# Fitting an antibody to a NifU-family FeS assembly protein

The site on this bacterial SUF system FeS assembly protein, of the NifU family, posed a mixed chemical problem. An antibody had to cover a helix bearing aliphatic and aromatic side chains, follow a loop of mostly small residues, and accommodate positively charged arginines. Burying nonpolar surface is generally favorable, whereas polar groups stripped of water need new partners.

Target sequence: MDIYAQNIIDHYHAPHNCGRLSEPKLSSSQVNISCGDQIVVDMKIEDDKIKDLKFEADGCAISIAAMSLLSDYLLNKNKAEVLALKYQDILNILGVPVAERRYKCVLLGLLAVQNIILKAENNPERTWDDLL

Starting antibody Fv: VH: EVKLHQSGAELVNPGASVKISCKAPGYLFTKGPVEWVKQRPGHGLEWIGEIAPHDGSTNYNEKFKDKATFTADTSSNTAYMQLSSLTSDDSAVYYCAKGSYIYWGQGTTVTVSS VL: DIELTQSPSSMYASLGERVTITCKASQDVLLDFNWFQQKPGKSPKTLIYHLIKSADGVPSRFSGSGSGQDYSLIISSLEFEDMGIYYCLQYDELPETFGGGTKLELK

This is the structural model for those sequences.
Amino acid sequence: MDIYAQNIIDHYHAPHNCGRLSEPKLSSSQVNISCGDQIVVDMKIEDDKIKDLKFEADGCAISIAAMSLLSDYLLNKNKAEVLALKYQDILNILGVPVAERRYKCVLLGLLAVQNIILKAENNPERTWDDLL
Amino acid sequence: EVKLHQSGAELVNPGASVKISCKAPGYLFTKGPVEWVKQRPGHGLEWIGEIAPHDGSTNYNEKFKDKATFTADTSSNTAYMQLSSLTSDDSAVYYCAKGSYIYWGQGTTVTVSS
Amino acid sequence: DIELTQSPSSMYASLGERVTITCKASQDVLLDFNWFQQKPGKSPKTLIYHLIKSADGVPSRFSGSGSGQDYSLIISSLEFEDMGIYYCLQYDELPETFGGGTKLELK
């Protein structure tokens, strides 16, 4: 049995950083209309670093597991590091192959997180293709 | 109990076409694909393909790509599957499903007369 | 194509018995894996989706487990209403594929 596969199952079953943050917070929601996945992400950024992050998701198992893994990775990262993350970085965090047609499942959480930062800076929000 | 509503049973001649409908609540219809499944006695369940109502994109099982054509109408929250050039092998119960297969239609029986 | 092989194809079990139905995949299937129950003349009813998650209204005696290529549906204590045919499904890789079914009958 692949240790990466088991890690993904564990993160789907018991997601890290699951829930909502109290105010003050920054928030974004994203929907993958093609498959019906949705996510809400709350973040607190202090001194250009992500200090706290919580999320709730209703979606495919890959999208939840990817966000759970990503949420651990993001703590104490600065905004520039987060905005530099792309699809391949999430695949590396997952450590398993994911079918190319499921790329939006992989990106759902990252897109939500990046759009929190972009909205807070009055920058245009990204779409799926921006993270490929 | 949320259910998908399919059109009624069809009795058709060989060589004809049929169009099966599948209606979902609006909040469900626009989220994710509509799946189409064939069930025949002795042949189990077969995935025909899927359509994403949002953008009309489709994935067909290669076995059915020349048999089935999917469409979706977001104004009526209804998906359609057209089966063409019917033969006795097409006699089956056809289901639609949504929401990671959590929601199923009641099935539509198609009988191709001999 | 990912082939799903269910075992057994049919079985008899007594009320209160622990029942295990297995599904073996020809390739790894990660999380997009469901279990269905179907009664004669009815549409399938999803019991377990995303490998381990119970659908709404499904009794707690039903659980799913497994990883890689080996998956199980477990009924911890069989009840009369559990008679029917059980199917597994993978929708991780296209084409989506179903297992051949397991008919569960009361002994």

HC and LC mark the antibody's heavy and light chains, and numbering is sequential along each chain. All structures and binding effects described here were computed, not measured. Each variant was built on the template, the best design up to that point.

## Variant 1

LC Asp32Lys was predicted to impair binding severely. In the template, LC Asp32 formed a salt bridge with target Arg102, while the variant could not be placed reliably on the target. Reversing the charge probably turned attraction into repulsion. The aspartate stayed.

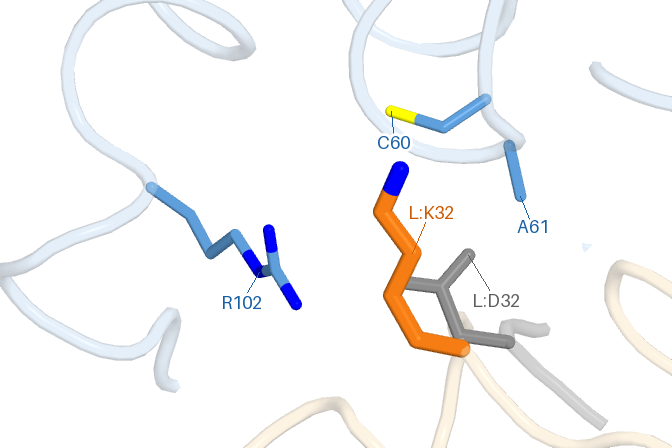
LC Asp32Lys is shown near target Cys60, Ala61 and Arg102, with the old side chain gray, the new one orange and target residues blue. Dashes in these pictures mark polar contacts in a single prediction; some don't hold up in repeat predictions, and the text doesn't count them.

## Variant 2

With HC Asp55Arg + LC Asp32Glu, computed binding went down, and neither mutation was kept. HC Asp55 had only grazed target Ser34, whereas LC Asp32 held the salt bridge. The new contacts were uncertain. Glutamate preserves the charge but adds a methylene, which may have misplaced the carboxylate, although the new arginine could also have been responsible.

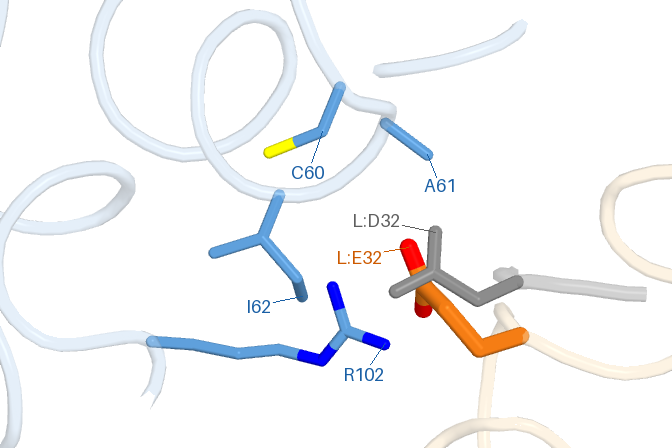
LC Asp32Glu is shown with target Cys60, Ala61, Ile62 and Arg102.

## Variant 3

Predicted binding was much weaker for HC Pro33Phe + LC Ile52Gln + LC Leu94Tyr, so the template stood. HC Pro33 had lightly touched target Ser34, while LC Ile52 and LC Leu94 rested against target His13 and Arg101, respectively. No dependable complex emerged. The aromatic rings may have crowded the interface, or glutamine may have spoiled a nonpolar contact.

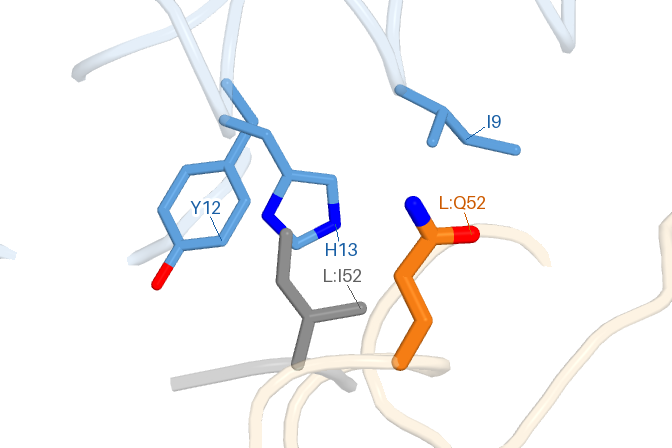
LC Ile52Gln appears beside target Ile9, Tyr12 and His13.

## Variant 4

HC Gly32Gln + LC Leu31Glu + LC Tyr91Lys sent computed binding sharply down and was discarded. LC Leu31 had nestled among target Ile8, Ile9, Tyr12 and Ala61, a hydrophobic patch where a carboxylate would probably be costly to bury. HC Gly32 had skimmed the target loop from Ile33 to Gly36, and LC Tyr91 had bordered target Arg101 and Arg102, which could repel a lysine. Without a trustworthy structure, the cause remained open.

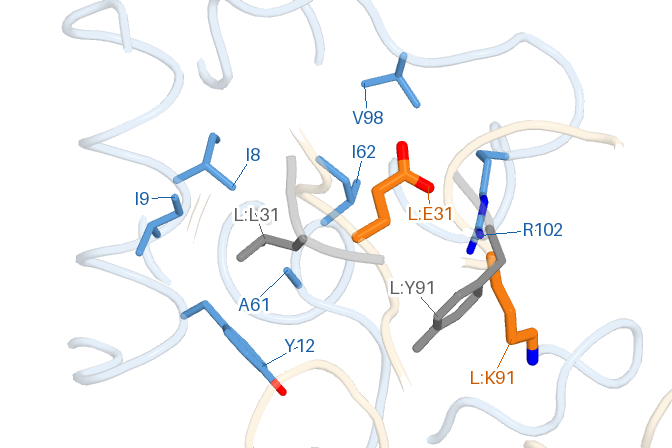
LC Leu31Glu + LC Tyr91Lys is shown with target residues including Ile8, Ile9, Tyr12, Ala61 and Arg102.

## Variant 5

LC Asp32Trp + LC Ile52Leu + LC Leu94Tyr was predicted to impair binding and was not adopted. Its geometry was unresolved, but tryptophan cannot form a salt bridge with target Arg102. Altered packing against target His13 and Arg101 may also have mattered. Lysine, glutamate and tryptophan at LC position 32 had all accompanied losses, consistent with a preference for a short acid.

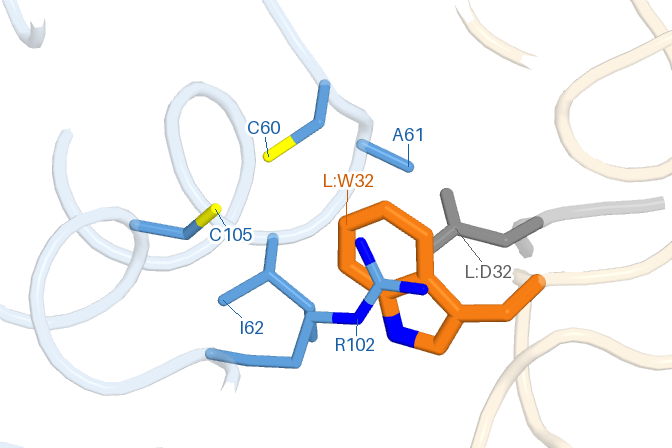
LC Asp32Trp is drawn with target Cys60, Ala61, Ile62, Arg102 and Cys105.

## Variant 6

For LC Leu31Phe + LC Ile52Arg + LC Leu94Gly, predicted binding was far weaker, leaving the template unchanged. These mutations replaced aliphatic side chains lying against the target helix and target Arg101, and no clear binding mode remained. Phenylalanine might have been too bulky for the hydrophobic patch, arginine brought charge beside target His13, and glycine left no side chain to meet target Arg101.

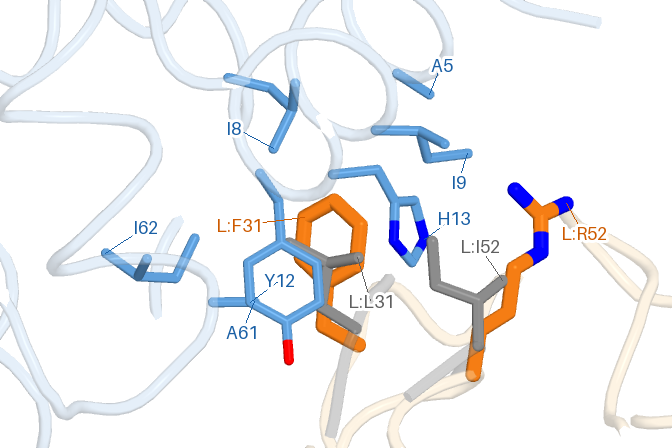
LC Leu31Phe + LC Ile52Arg appears with target residues including Ile8, Ile9, Tyr12, His13 and Ala61.

## Variant 7

LC Leu51His lowered computed binding. The leucine, in CDR-L2, had leaned on target Ile9, while the histidine's contacts could not be established. A flat, polar imidazole is plausibly a poorer partner for isoleucine than another aliphatic group. Leucine was retained.

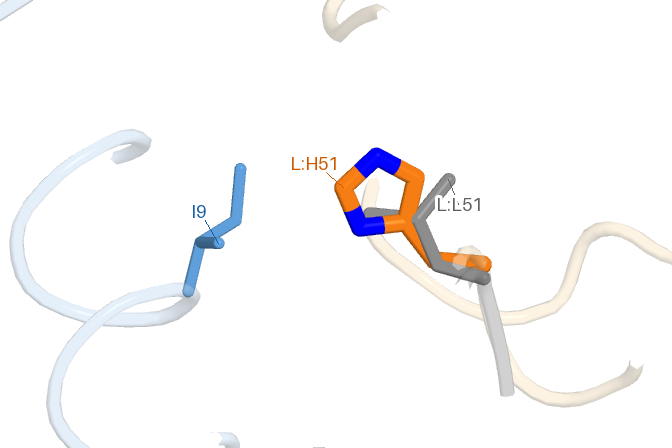
LC Leu51His is shown next to target Ile9.

## Variant 8

HC Lys31Met was predicted to improve binding. In CDR-H1, the lysine had packed only against target Gly36. Methionine kept that contact and also reached target Val31 and Ile33, suggesting that a flexible, uncharged chain suited this nonpolar surface. Nearby, HC His54 gained a hydrogen bond to target Ser34. This variant became the template.

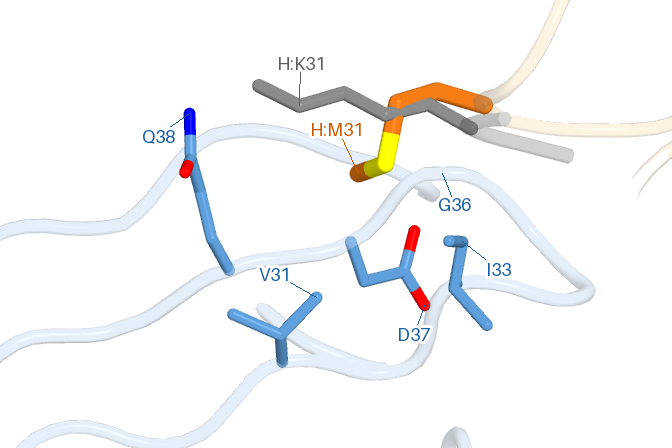
HC Lys31Met is drawn with target Val31, Ile33, Gly36, Asp37 and Gln38.

## Variant 9

With HC His54Val, predicted binding was weaker. The CDR-H2 histidine had contacted target Ile33 and Ser34 and hydrogen-bonded to the latter, whereas valine touched only Ile33. Losing contact with the serine likely explained the decline, since valine is shorter and has no polar side-chain atoms. Histidine stayed.

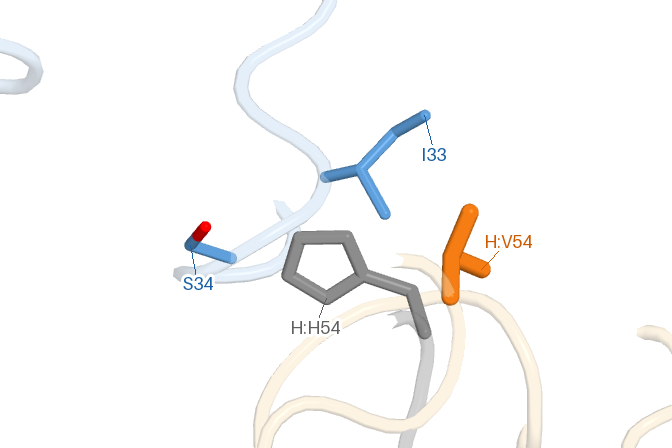
HC His54Val appears beside target Ile33 and Ser34.

## Variant 10

HC Pro33Gln + LC Leu31His + LC Leu94Asp drove computed binding far down and was dropped. HC Pro33 had sat at the edge of target Ser34, LC Leu31 against target Ile9, Tyr12 and Ala61, and LC Leu94 against target Arg101. The variant's placement was uncertain, but exchanging the leucines for polar residues probably sacrificed packing. Offering an acid near the arginine did not rescue the combination.

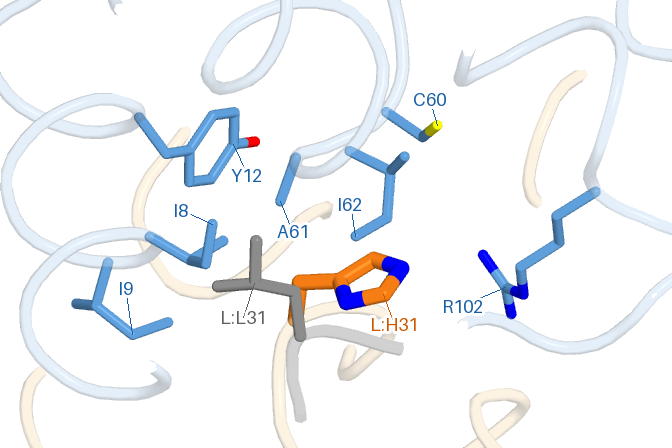
LC Leu31His is shown among target residues including Ile8, Ile9, Tyr12 and Ala61.

## Variant 11

HC Gly32Pro + LC Ile52Leu + LC Leu94Lys was predicted to impair binding greatly, and the template was kept. There, HC Gly32 shared a main-chain hydrogen bond with target Ile33. Proline restricts the backbone and lacks an amide hydrogen, so it may have disrupted that pairing, though no reliable model confirmed this. The other mutations reshaped a side chain touching target Tyr12 and His13 and put positive charge near target Arg101.

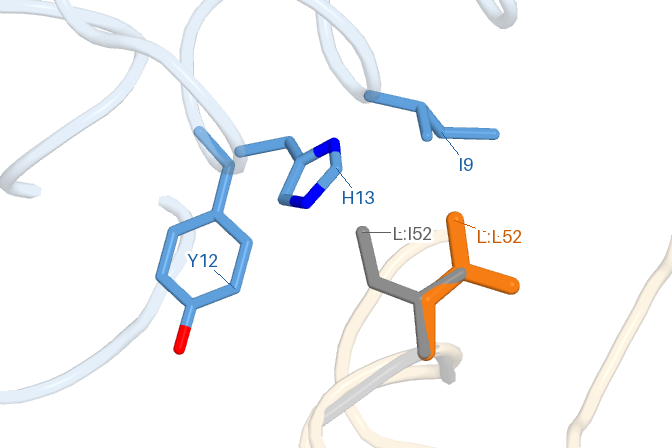
LC Ile52Leu is shown with target Ile9, Tyr12 and His13, with the variant laid onto the earlier design's pose.

## Variant 12

For HC Ala52Leu + LC Lys53Arg + LC Tyr91Phe, computed binding went up, and all three mutations were carried forward. HC Leu52 reached target Ser34, where alanine had made no lasting contact. LC Arg53 lay against target Tyr12 and hydrogen-bonded to its backbone, whereas lysine had merely brushed it. LC Phe91 made backbone hydrogen bonds to target Arg101 and Arg102, replacing the tyrosine's marginal contact.

Together, these gains apparently outweighed the loss of the hydrogen bond between HC His54 and target Ser34, but no single mutation could be credited.

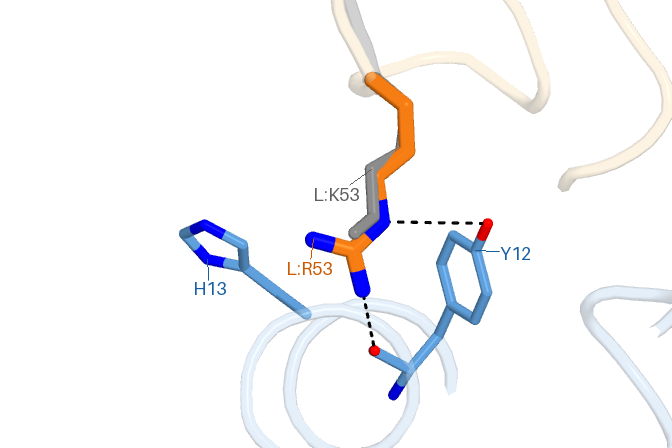
LC Lys53Arg is drawn beside target Tyr12 and His13.

## Variant 13

HC Thr30Met + LC His50Leu + LC Arg53Tyr made predicted binding much weaker and was set aside. LC His50 and LC Arg53 had each combined packing with a hydrogen bond to target Tyr12, while HC Thr30 had scarcely met target Ile33. The new arrangement was unclear, but disturbing the polar contacts around that tyrosine was a plausible cause.

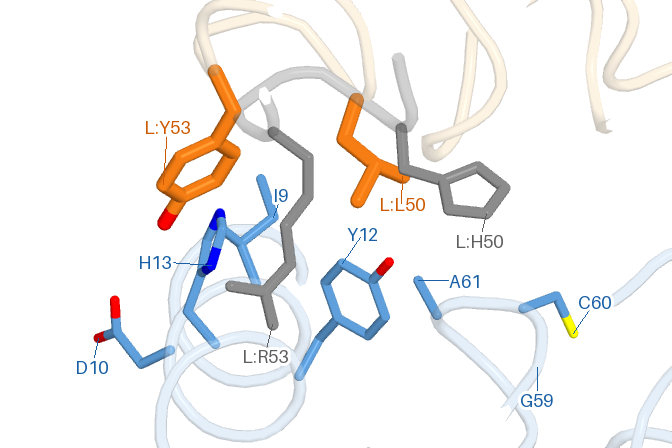
LC His50Leu + LC Arg53Tyr appears with target residues including Tyr12, His13, Cys60 and Ala61.

## Variant 14

With LC Arg53Leu alone, computed binding fell steeply, so arginine stayed. No convincing complex was obtained, but leucine's side chain cannot reproduce the hydrogen bond to the backbone of target Tyr12. Because the original lysine had been tolerated without that bond, length or positive charge probably mattered too.

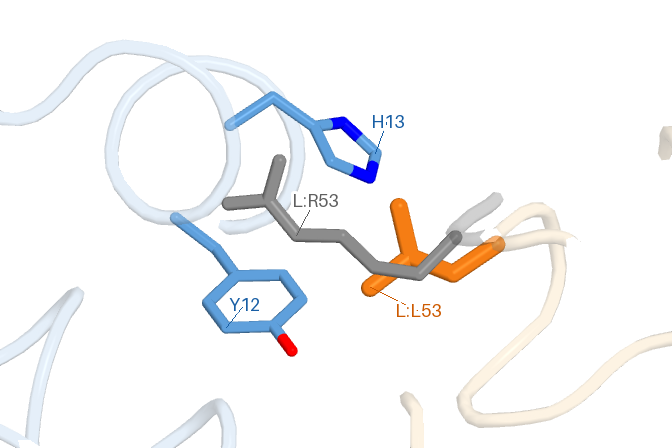
LC Arg53Leu is shown with target Tyr12 and His13.

## Variant 15

HC Tyr101His + LC Asp92Thr gave stronger predicted binding and became the template. Neither residue at HC position 101 touched the target consistently. LC Thr92 preserved the aspartate's backbone hydrogen bond to target Arg101, while LC Phe91 lost its bond to target Arg102. The contacts did not explain the gain.

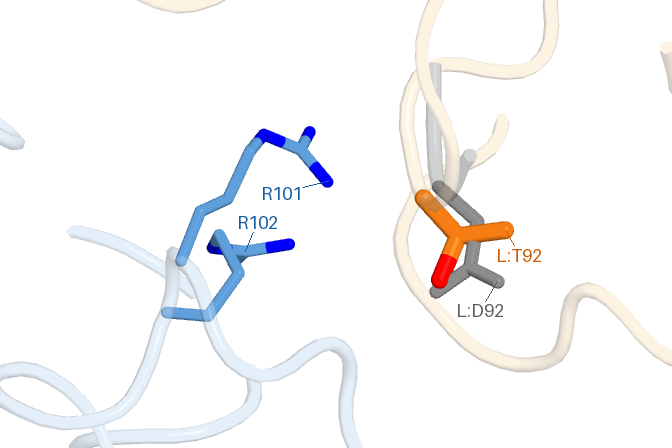
LC Asp92Thr appears beside target Arg101 and Arg102.

## The resulting design

Variant 15 was the best overall, with far stronger predicted binding than the starting antibody. It carried HC Lys31Met + HC Ala52Leu + HC Tyr101His + LC Lys53Arg + LC Tyr91Phe + LC Asp92Thr, and its interface was modelled with confidence.

Final sequence: VH: EVKLHQSGAELVNPGASVKISCKAPGYLFTMGPVEWVKQRPGHGLEWIGEILPHDGSTNYNEKFKDKATFTADTSSNTAYMQLSSLTSDDSAVYYCAKGSHIYWGQGTTVTVSS VL: DIELTQSPSSMYASLGERVTITCKASQDVLLDFNWFQQKPGKSPKTLIYHLIRSADGVPSRFSGSGSGQDYSLIISSLEFEDMGIYYCLQFTELPETFGGGTKLELK

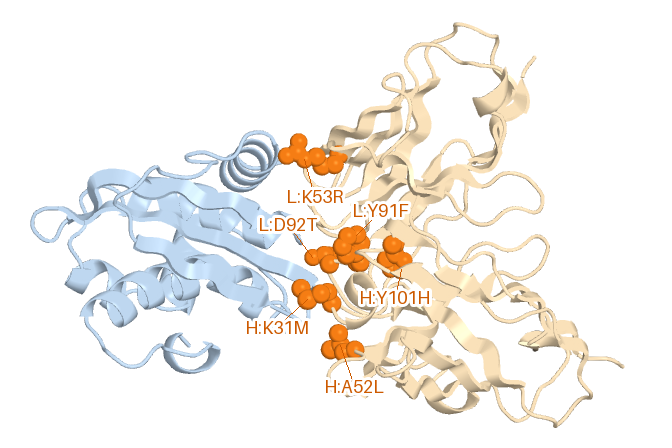
The whole final complex is shown with the target pale blue, the antibody pale orange and side chains that differ from the start as orange spheres.

## What the predictions favored

Against the target helix, the predictions favored aliphatic packing supported by hydrogen bonds. LC Leu30, Leu31, Leu51 and Ile52 covered the face running from target Ala5 to His13. LC His50 hydrogen-bonded to target Tyr12, and the long, basic LC Arg53 reached the backbone of target Tyr12 and His13.

At the target arginines, the preferred arrangement paired a short acid, LC Asp32, with target Arg102. Target Arg101 was held by packing from LC Leu94 and backbone hydrogen bonds from LC Phe91 and Thr92.

Along target Val31 to Gly36, the models favored flexible, nonpolar HC Met31 and histidine over valine at HC position 54. HC Gly32 supplied backbone pairing, and HC Leu52 added packing.

Single mutations argued against positive charge at LC position 32, a polar ring at LC position 51 and a shorter hydrophobic residue at LC position 53. Combined mutations suggested, less firmly, avoiding polar or bulky replacements for LC Leu31 and leaving HC Gly32, HC Pro33, LC His50 and LC Leu94 intact.